Engineer: The target is an EthD domain-containing protein.

Target sequence: MARYSMLVLSRPVAGQDEAYNDWYQNTHLQQIVSLPGFVSAQRFKLRVNMRGENAYPYAAIYEIDTDDVDAAFAALEKASSDGSLIMAPAFDTETVYASIYEPLGEPVCESSAESEQGDDGG

Starting minibinder: GFYEVLYRFEYFLRILKEIVELDPGNQRAQSMYLNKNSSYREYVRAYKRAEEEGDEEAKRRVRMLERKIREAGDLIEKAEELLEEARRRNQ

Predicted complex (target, then binder):
């Protein structure tokens, strides 16, 4: 089993914020996490734009735990294609960013950033 | 080629759009339409980048989208059946 993160950056169609947020929170997240390999989802609202222009107002981060990420992606694509995932007209598909990332190492925490200068050379 | 793939996208979208117009409460048909319309628009944009700029990522996306629409025969047939049913209910 390996873990991956799917990052989705998106925005509502202009003037349709309530429909977008209601659909996303109450329908979309649960349907995706019901797919094979998906284990959790959390949505985020932009709090601070640190750099750049045209920041996305919303993000969703999904955790995927699977032996086969290509199969998990294929299941998501199939459900999108055949209408099993309910989509909202309020979701702006023209500007969405969605990608699956693999980790490059363990999370670095404040305590894990401390020096481990132990000598193993015996 | 490109125009044959465009025709297949446009055909599928015409079917889905008519189903949604005849049966606005059909969330599955609406979701399929939104998905295929997004794919169609992406295909047109990616094709232009692949041809005009030689963009390798765009070339990969073009191939992927062409494969998907070529493999959508079962979905297109199902959509044709749904359209016929929707038309009968409105006659």
């Amino acid at each position: 089993m390996a873990r991956y993160s799917m990052l989705v950056l998106s925005r509502p169609v202009a003037g349709q914020d309530e429909a977008y947020n209601d659909w996303y929170q109450n329908t979309h997240l649960q349907q995706i996490v019901s797919l094979p390999g998906f284990v959790s989802a959390q949505r985020f609202k932009l709090r601070v734009n640190m750099r750049g222009e045209n920041a996305y107002p919303y993000a969703a981060i999904y955790e995927i735990d699977t032996d086969d990420v290509d199969a998990a992606f294929a299941a998501l694509e199939k459900a999108s294609s055949d209408g099993s995932l309910i989509m909202a007209p309020a979701f702006d598909t023209e500007t969405v960013y969605a990608s699956i990332y693999e980790p490059l190492g363990e999370p670095v925490c404040e305590s894990s950033a401390e020096s481990e200068q132990g000598d193993d050379g015996g | 080629g490109f125009y044959e793939v465009l025709y297949r996208f446009e055909y599928f979208l015409r079917i889905l759009k008519e189903i949604v117009e005849l049966d606005p409460g059909n969330q599955r048909a609406q979701s399929m339409y939104l998905n295929k319309n997004s794919s169609y628009r992406e295909y047109v944009r990616a094709y232009k980048r692949a041809e005009e700029e030689g963009d390798e990522e765009a070339k990969r996306r073009v191939r992927m989208l062409e494969r998907k629409i070529r493999e959508a025969g079962d979905l297109i047939e199902k959509a044709e059946e749904l359209l016929e049913e929707a038309r009968r209910r409105n006659q």

All structures and binding effects here are computed estimates, with no experimental test behind them.

The first step mutates the binder's second helix with L34S and K36L. What happens?

Analyst: The variant scores below the starting design, which remains the parent. Leu34 rests against target Met87, Ala88 and Pro89, while the small serine only grazes target Thr93. Leu36 cannot keep the lysine's hydrogen bond to target Ser81. Either loss could matter.

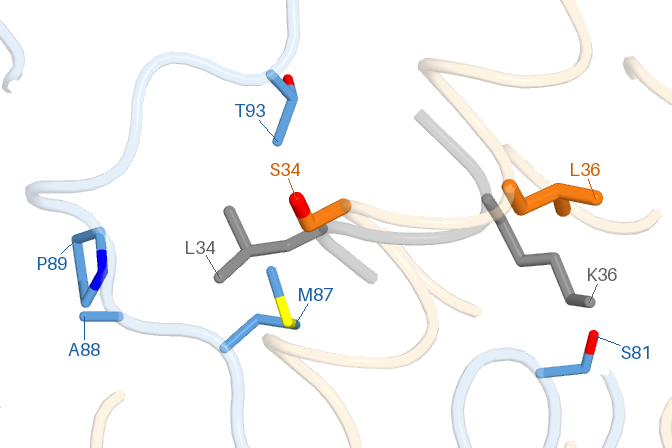
L34S and K36L near target Ser81, Met87, Ala88, Pro89 and Thr93, with old side chains gray, new ones orange and target residues blue. These views use one predicted model apiece and draw its polar contacts as dashes; a bond that most other predictions lack is treated as absent in the text.

Engineer: What about R28K and M32I, on the same helix?

Analyst: They are predicted to impair binding greatly. Arg28 forms a salt bridge with target Asp82, hydrogen-bonds to its backbone and touches Gly83, while Met32 also leans on Asp82. The variant has no reliable placement. Lysine keeps the charge, but may lack arginine's reach and spread of hydrogen-bond donors.

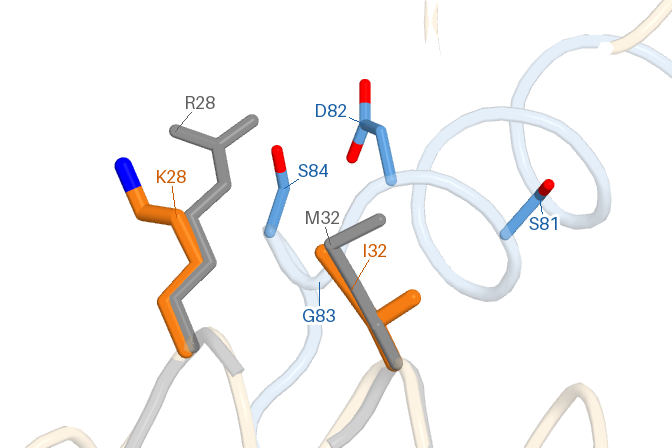
R28K and M32I overlaid on the parent's pose, beside target Ser81 through Ser84.

Engineer: And S38N with R41V, farther along?

Analyst: That pair scores far below the parent. Asn38 sits more firmly against target Thr93 than serine does, but Val41 gives up the arginine's salt bridge to target Glu94. The lost charge pair is a plausible cause, though neither mutation is isolated.

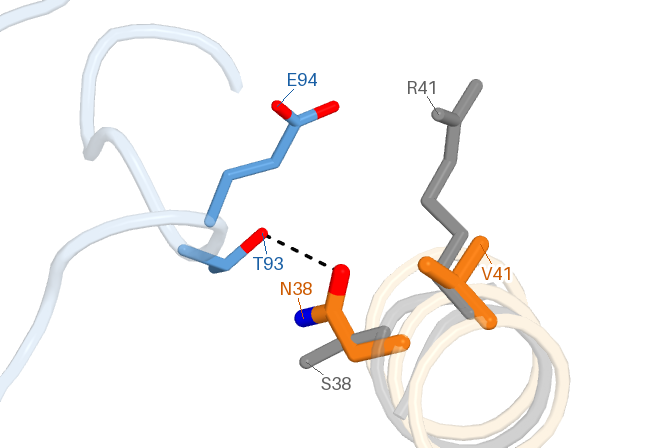
S38N and R41V beside target Thr93 and Glu94.

Engineer: What does M64F do in the third helix?

Analyst: It is predicted to improve binding, and this becomes the parent. Met64 has no lasting contact with the target, whereas Phe64 lies against target Phe73 and Glu77. A rigid aromatic ring probably fills this spot better than a flexible chain.

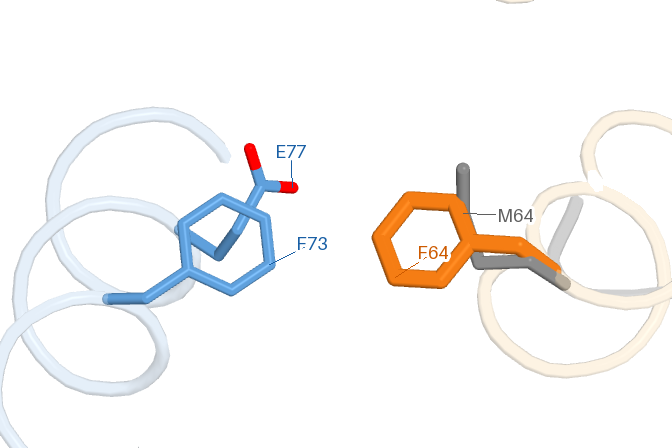
M64F beside target Phe73 and Glu77.

Engineer: How do R28Y and L75S fare?

Analyst: By the model, the variant is far less likely to bind, and its position on the target is uncertain. In this parent, Arg28 engages target Asp82, Gly83 and Ser84, and third-helix Leu75 covers target Ser81 and Asp82. Removing both the positive charge and the leucine's bulk probably undermines one patch from two sides.

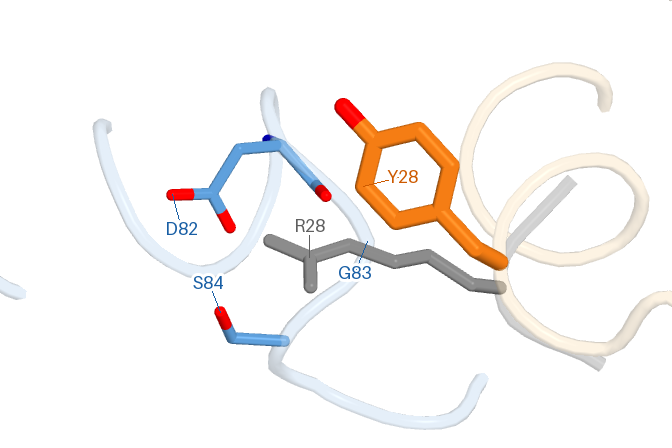
R28Y overlaid on the parent's pose, beside target Asp82, Gly83 and Ser84.

Engineer: What about S31N with K78Q?

Analyst: It is far inferior by the score, with no dependable bound arrangement. Second-helix Ser31 nestles against target Ile86 and Met87 and hydrogen-bonds to the Met87 backbone. Third-helix Lys78 has no steady target partner, so I suspect asparagine fits poorly in the serine's place.

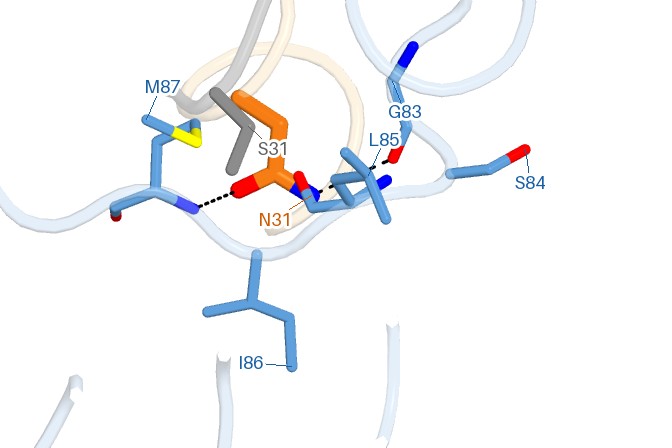
S31N beside target Gly83 through Met87.

Engineer: And S38R with K68A?

Analyst: This scores below the parent. Arg38 touches target Thr93, as serine already does here, and Ala68 loses the lysine's faint contact from the third helix to target Glu77. Binder Leu34 also slips off target Ala88, and binder Lys36 loses its packing against target Ser81, suggesting a disturbed fit.

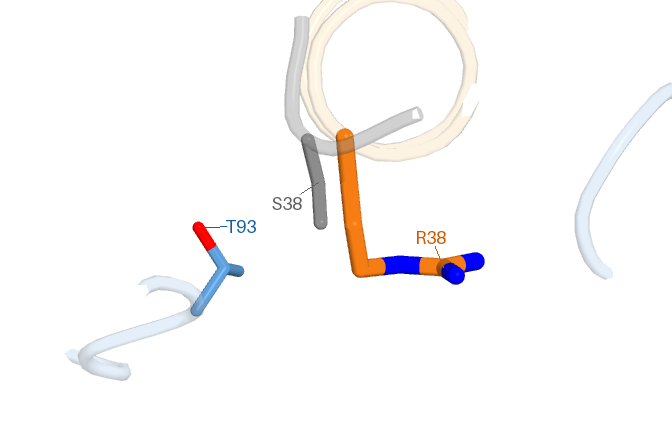
S38R beside target Thr93.

Engineer: What does R45N do alone?

Analyst: It is predicted to impair binding. Arg45, on the second helix, forms a salt bridge with target Glu94, and the shorter, neutral asparagine keeps no stable contact. That glutamate appears to favor having binder Arg45 as well as Arg41.

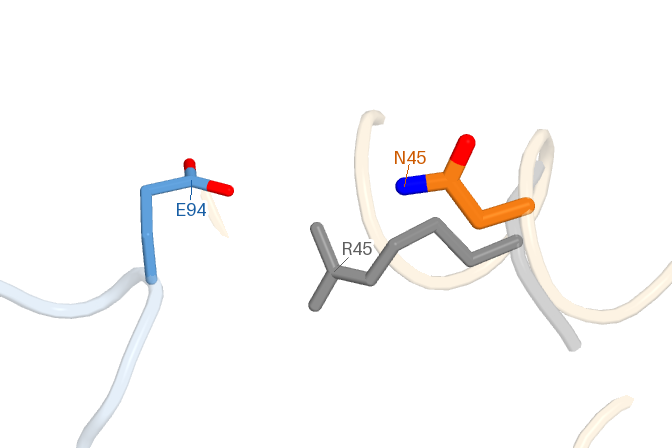
R45N beside target Glu94.

Engineer: How about F64Y?

Analyst: It scores about level with the parent, so Phe64 stays. Tyrosine trades packing against target Phe73 and Glu77 for a hydrogen bond to Glu77, apparently an even exchange.

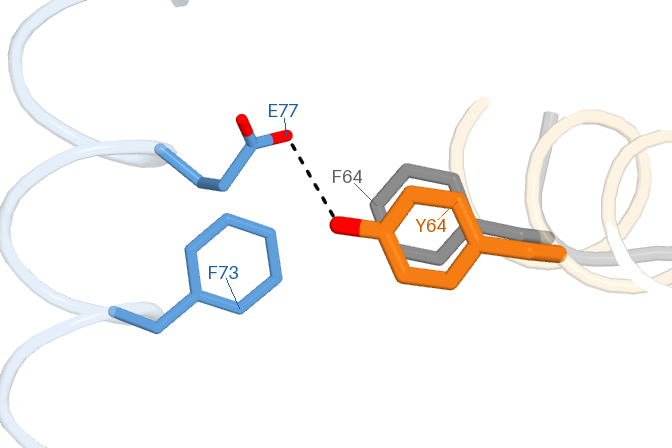
F64Y beside target Phe73 and Glu77.

Engineer: And N35D, in the second helix?

Analyst: It scores far below the parent. Asn35 rests on target Ser80, and the aspartate variant cannot be placed with confidence. The two side chains are similar in size, so the likely trouble is negative charge near target Glu77 and Asp82, or the loss of a hydrogen-bond donor.

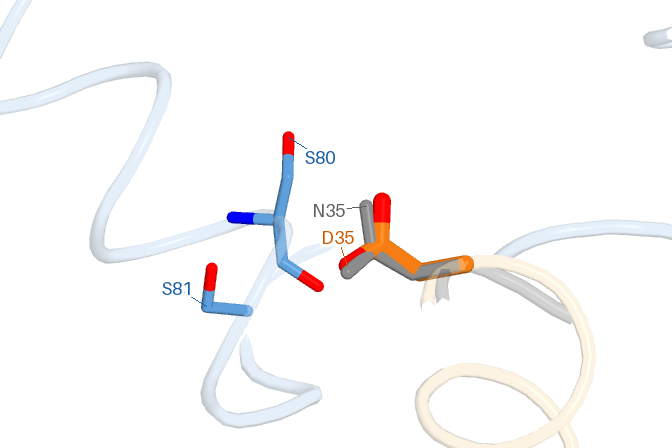
N35D overlaid on the parent's pose, beside target Ser80 and Ser81.

Engineer: What about N35H with S38A?

Analyst: The pair is superior by the score, and both mutations carry forward. His35 reaches target Ser81 as well as Ser80, and Ala38 keeps the contact with target Thr93. Binder Arg28 loses its salt bridge to target Asp82, however, and binder Lys36 loses its hydrogen bond and packing with Ser81. The broader histidine ring and alanine's preference for helices may outweigh those losses.

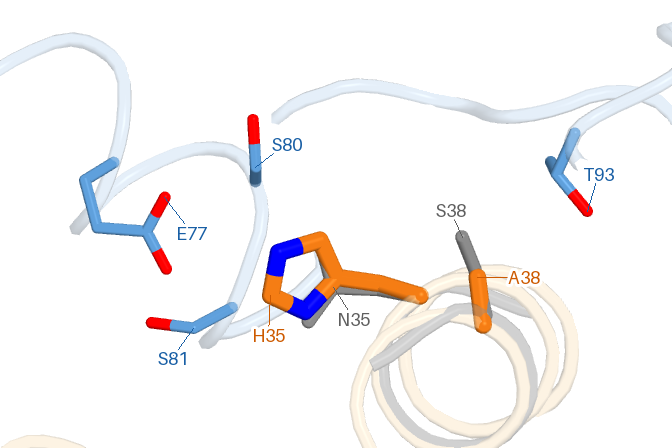
N35H and S38A beside target Glu77, Ser80, Ser81 and Thr93.

Engineer: What happens with H35N and F64M?

Analyst: The variant is less likely to bind, by the model. Asn35 keeps only target Ser80, and Met64 loses the ring's contacts with target Phe73 and Glu77. Binder Arg28 and Lys68 regain salt bridges to target Asp82 and Glu77, but these evidently do not make up for the two rings together.

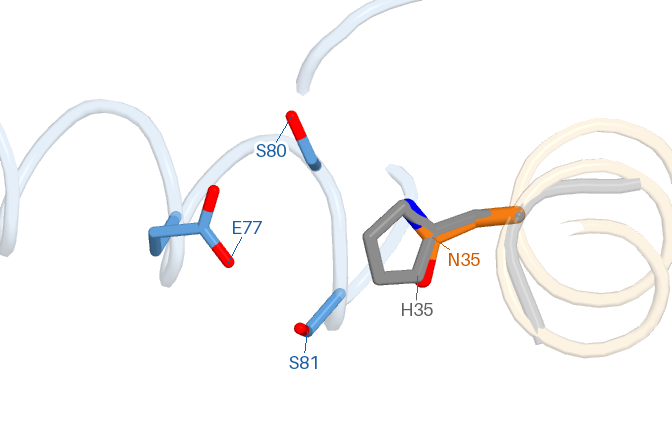
H35N beside target Glu77, Ser80 and Ser81.

Engineer: And L34A with R45N?

Analyst: They are predicted to impair binding severely. Ala34 only brushes target Met87, where leucine spans Met87, Ala88 and Pro89, and Asn45 again loses the bridge to target Glu94. R45N alone costs less in an earlier parent, which suggests that nonpolar bulk at binder position 34 matters too.

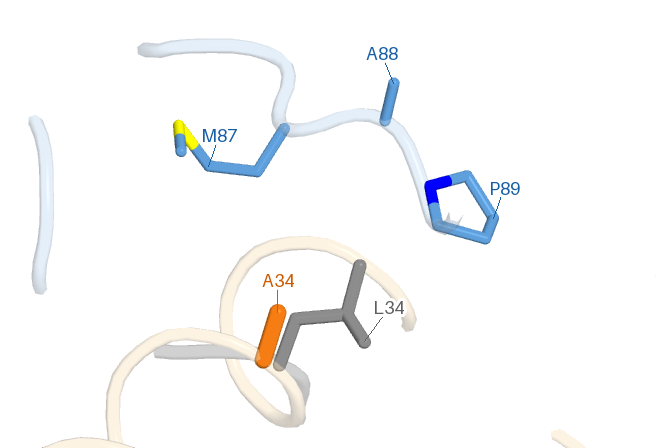
L34A beside target Met87, Ala88 and Pro89.

Engineer: What does S31D do?

Analyst: It scores far below the parent and yields no trustworthy pose. Ser31 fits against target Ile86 and Met87 and hydrogen-bonds to the Met87 backbone. Aspartate, like the earlier asparagine, is larger than serine, so crowding is a plausible shared cause.

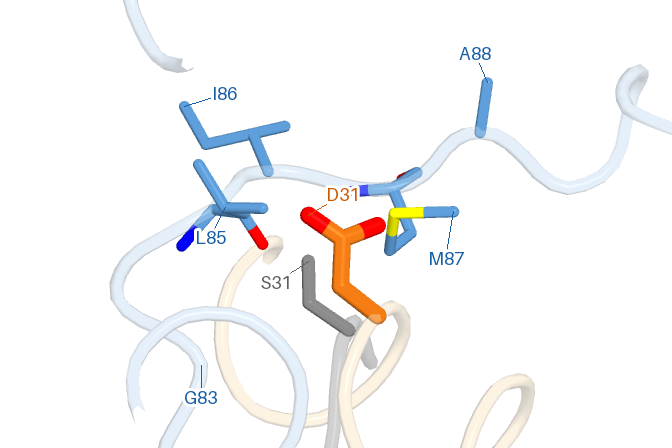
S31D overlaid on the parent's pose, beside target Leu85 through Ala88.

Engineer: How do M32I and H35N fare?

Analyst: They are inferior by the score. Ile32 adds target Gly83 to the methionine's contact with Asp82, but binder positions 35 and 75 both lose their packing against target Ser81, which may explain the drop. Since a bound pose survives with Ile32 here, R28K looks the likelier culprit in the second step.

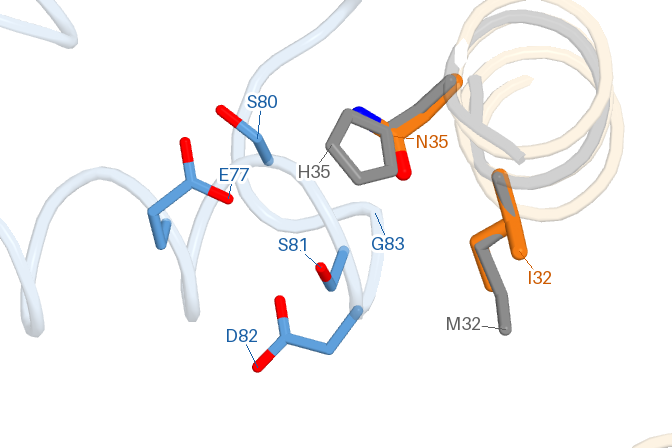
M32I and H35N beside target Glu77 and Ser80 through Gly83.

Engineer: What about L34I with K36W?

Analyst: This scores above the parent and replaces it. Ile34 preserves leucine's contacts with target Met87, Ala88 and Pro89. Where Lys36 scarcely reaches target Ser81, Trp36 lies against it and hydrogen-bonds to its backbone. Binder His35 also gains a hydrogen bond to Ser81, and binder Lys68 a salt bridge to target Glu77. The contacts point toward tryptophan, but the two mutations are not separated.

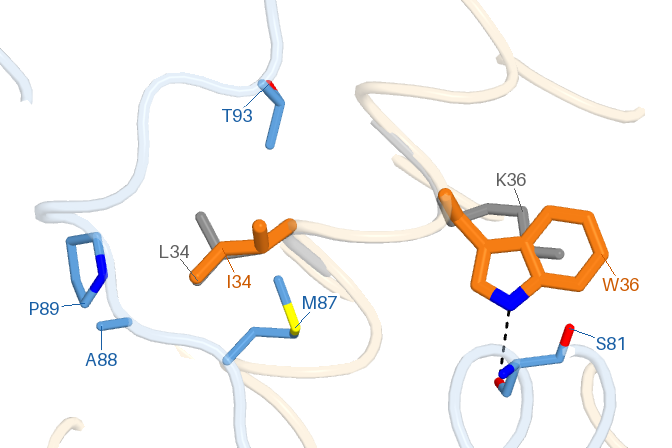
L34I and K36W beside target Ser81, Met87, Ala88, Pro89 and Thr93.

Engineer: Which design is best overall?

Analyst: The one carrying L34I, N35H, K36W, S38A and M64F. It scores far above the start, with a confidently predicted interface.

Final sequence: GFYEVLYRFEYFLRILKEIVELDPGNQRAQSMYIHWNASYREYVRAYKRAEEEGDEEAKRRVRFLERKIREAGDLIEKAEELLEEARRRNQ

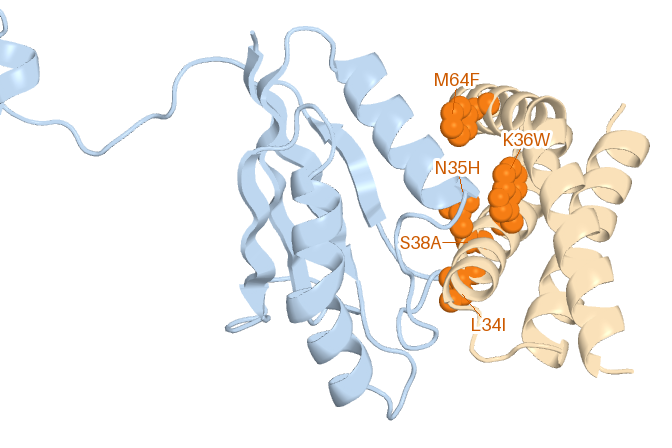
The final complex, with the target pale blue, the binder pale orange and the mutated side chains as orange spheres.

Engineer: What does this target want from a binder?

Analyst: The predictions favor a second helix with Arg28 at target Asp82, a small Ser31 against the backbone of target Met87, and leucine or isoleucine at 34 across target Met87 to Pro89. They favor binder His35, Trp36 and Leu75 around target Ser81, and both Arg41 and Arg45 facing target Glu94. On the third helix, an aromatic ring at 64 suits the patch near target Phe73 and Glu77. The predictions disfavor enlarging binder position 31, shrinking 34, placing aspartate at 31 or 35, and replacing those three arginines.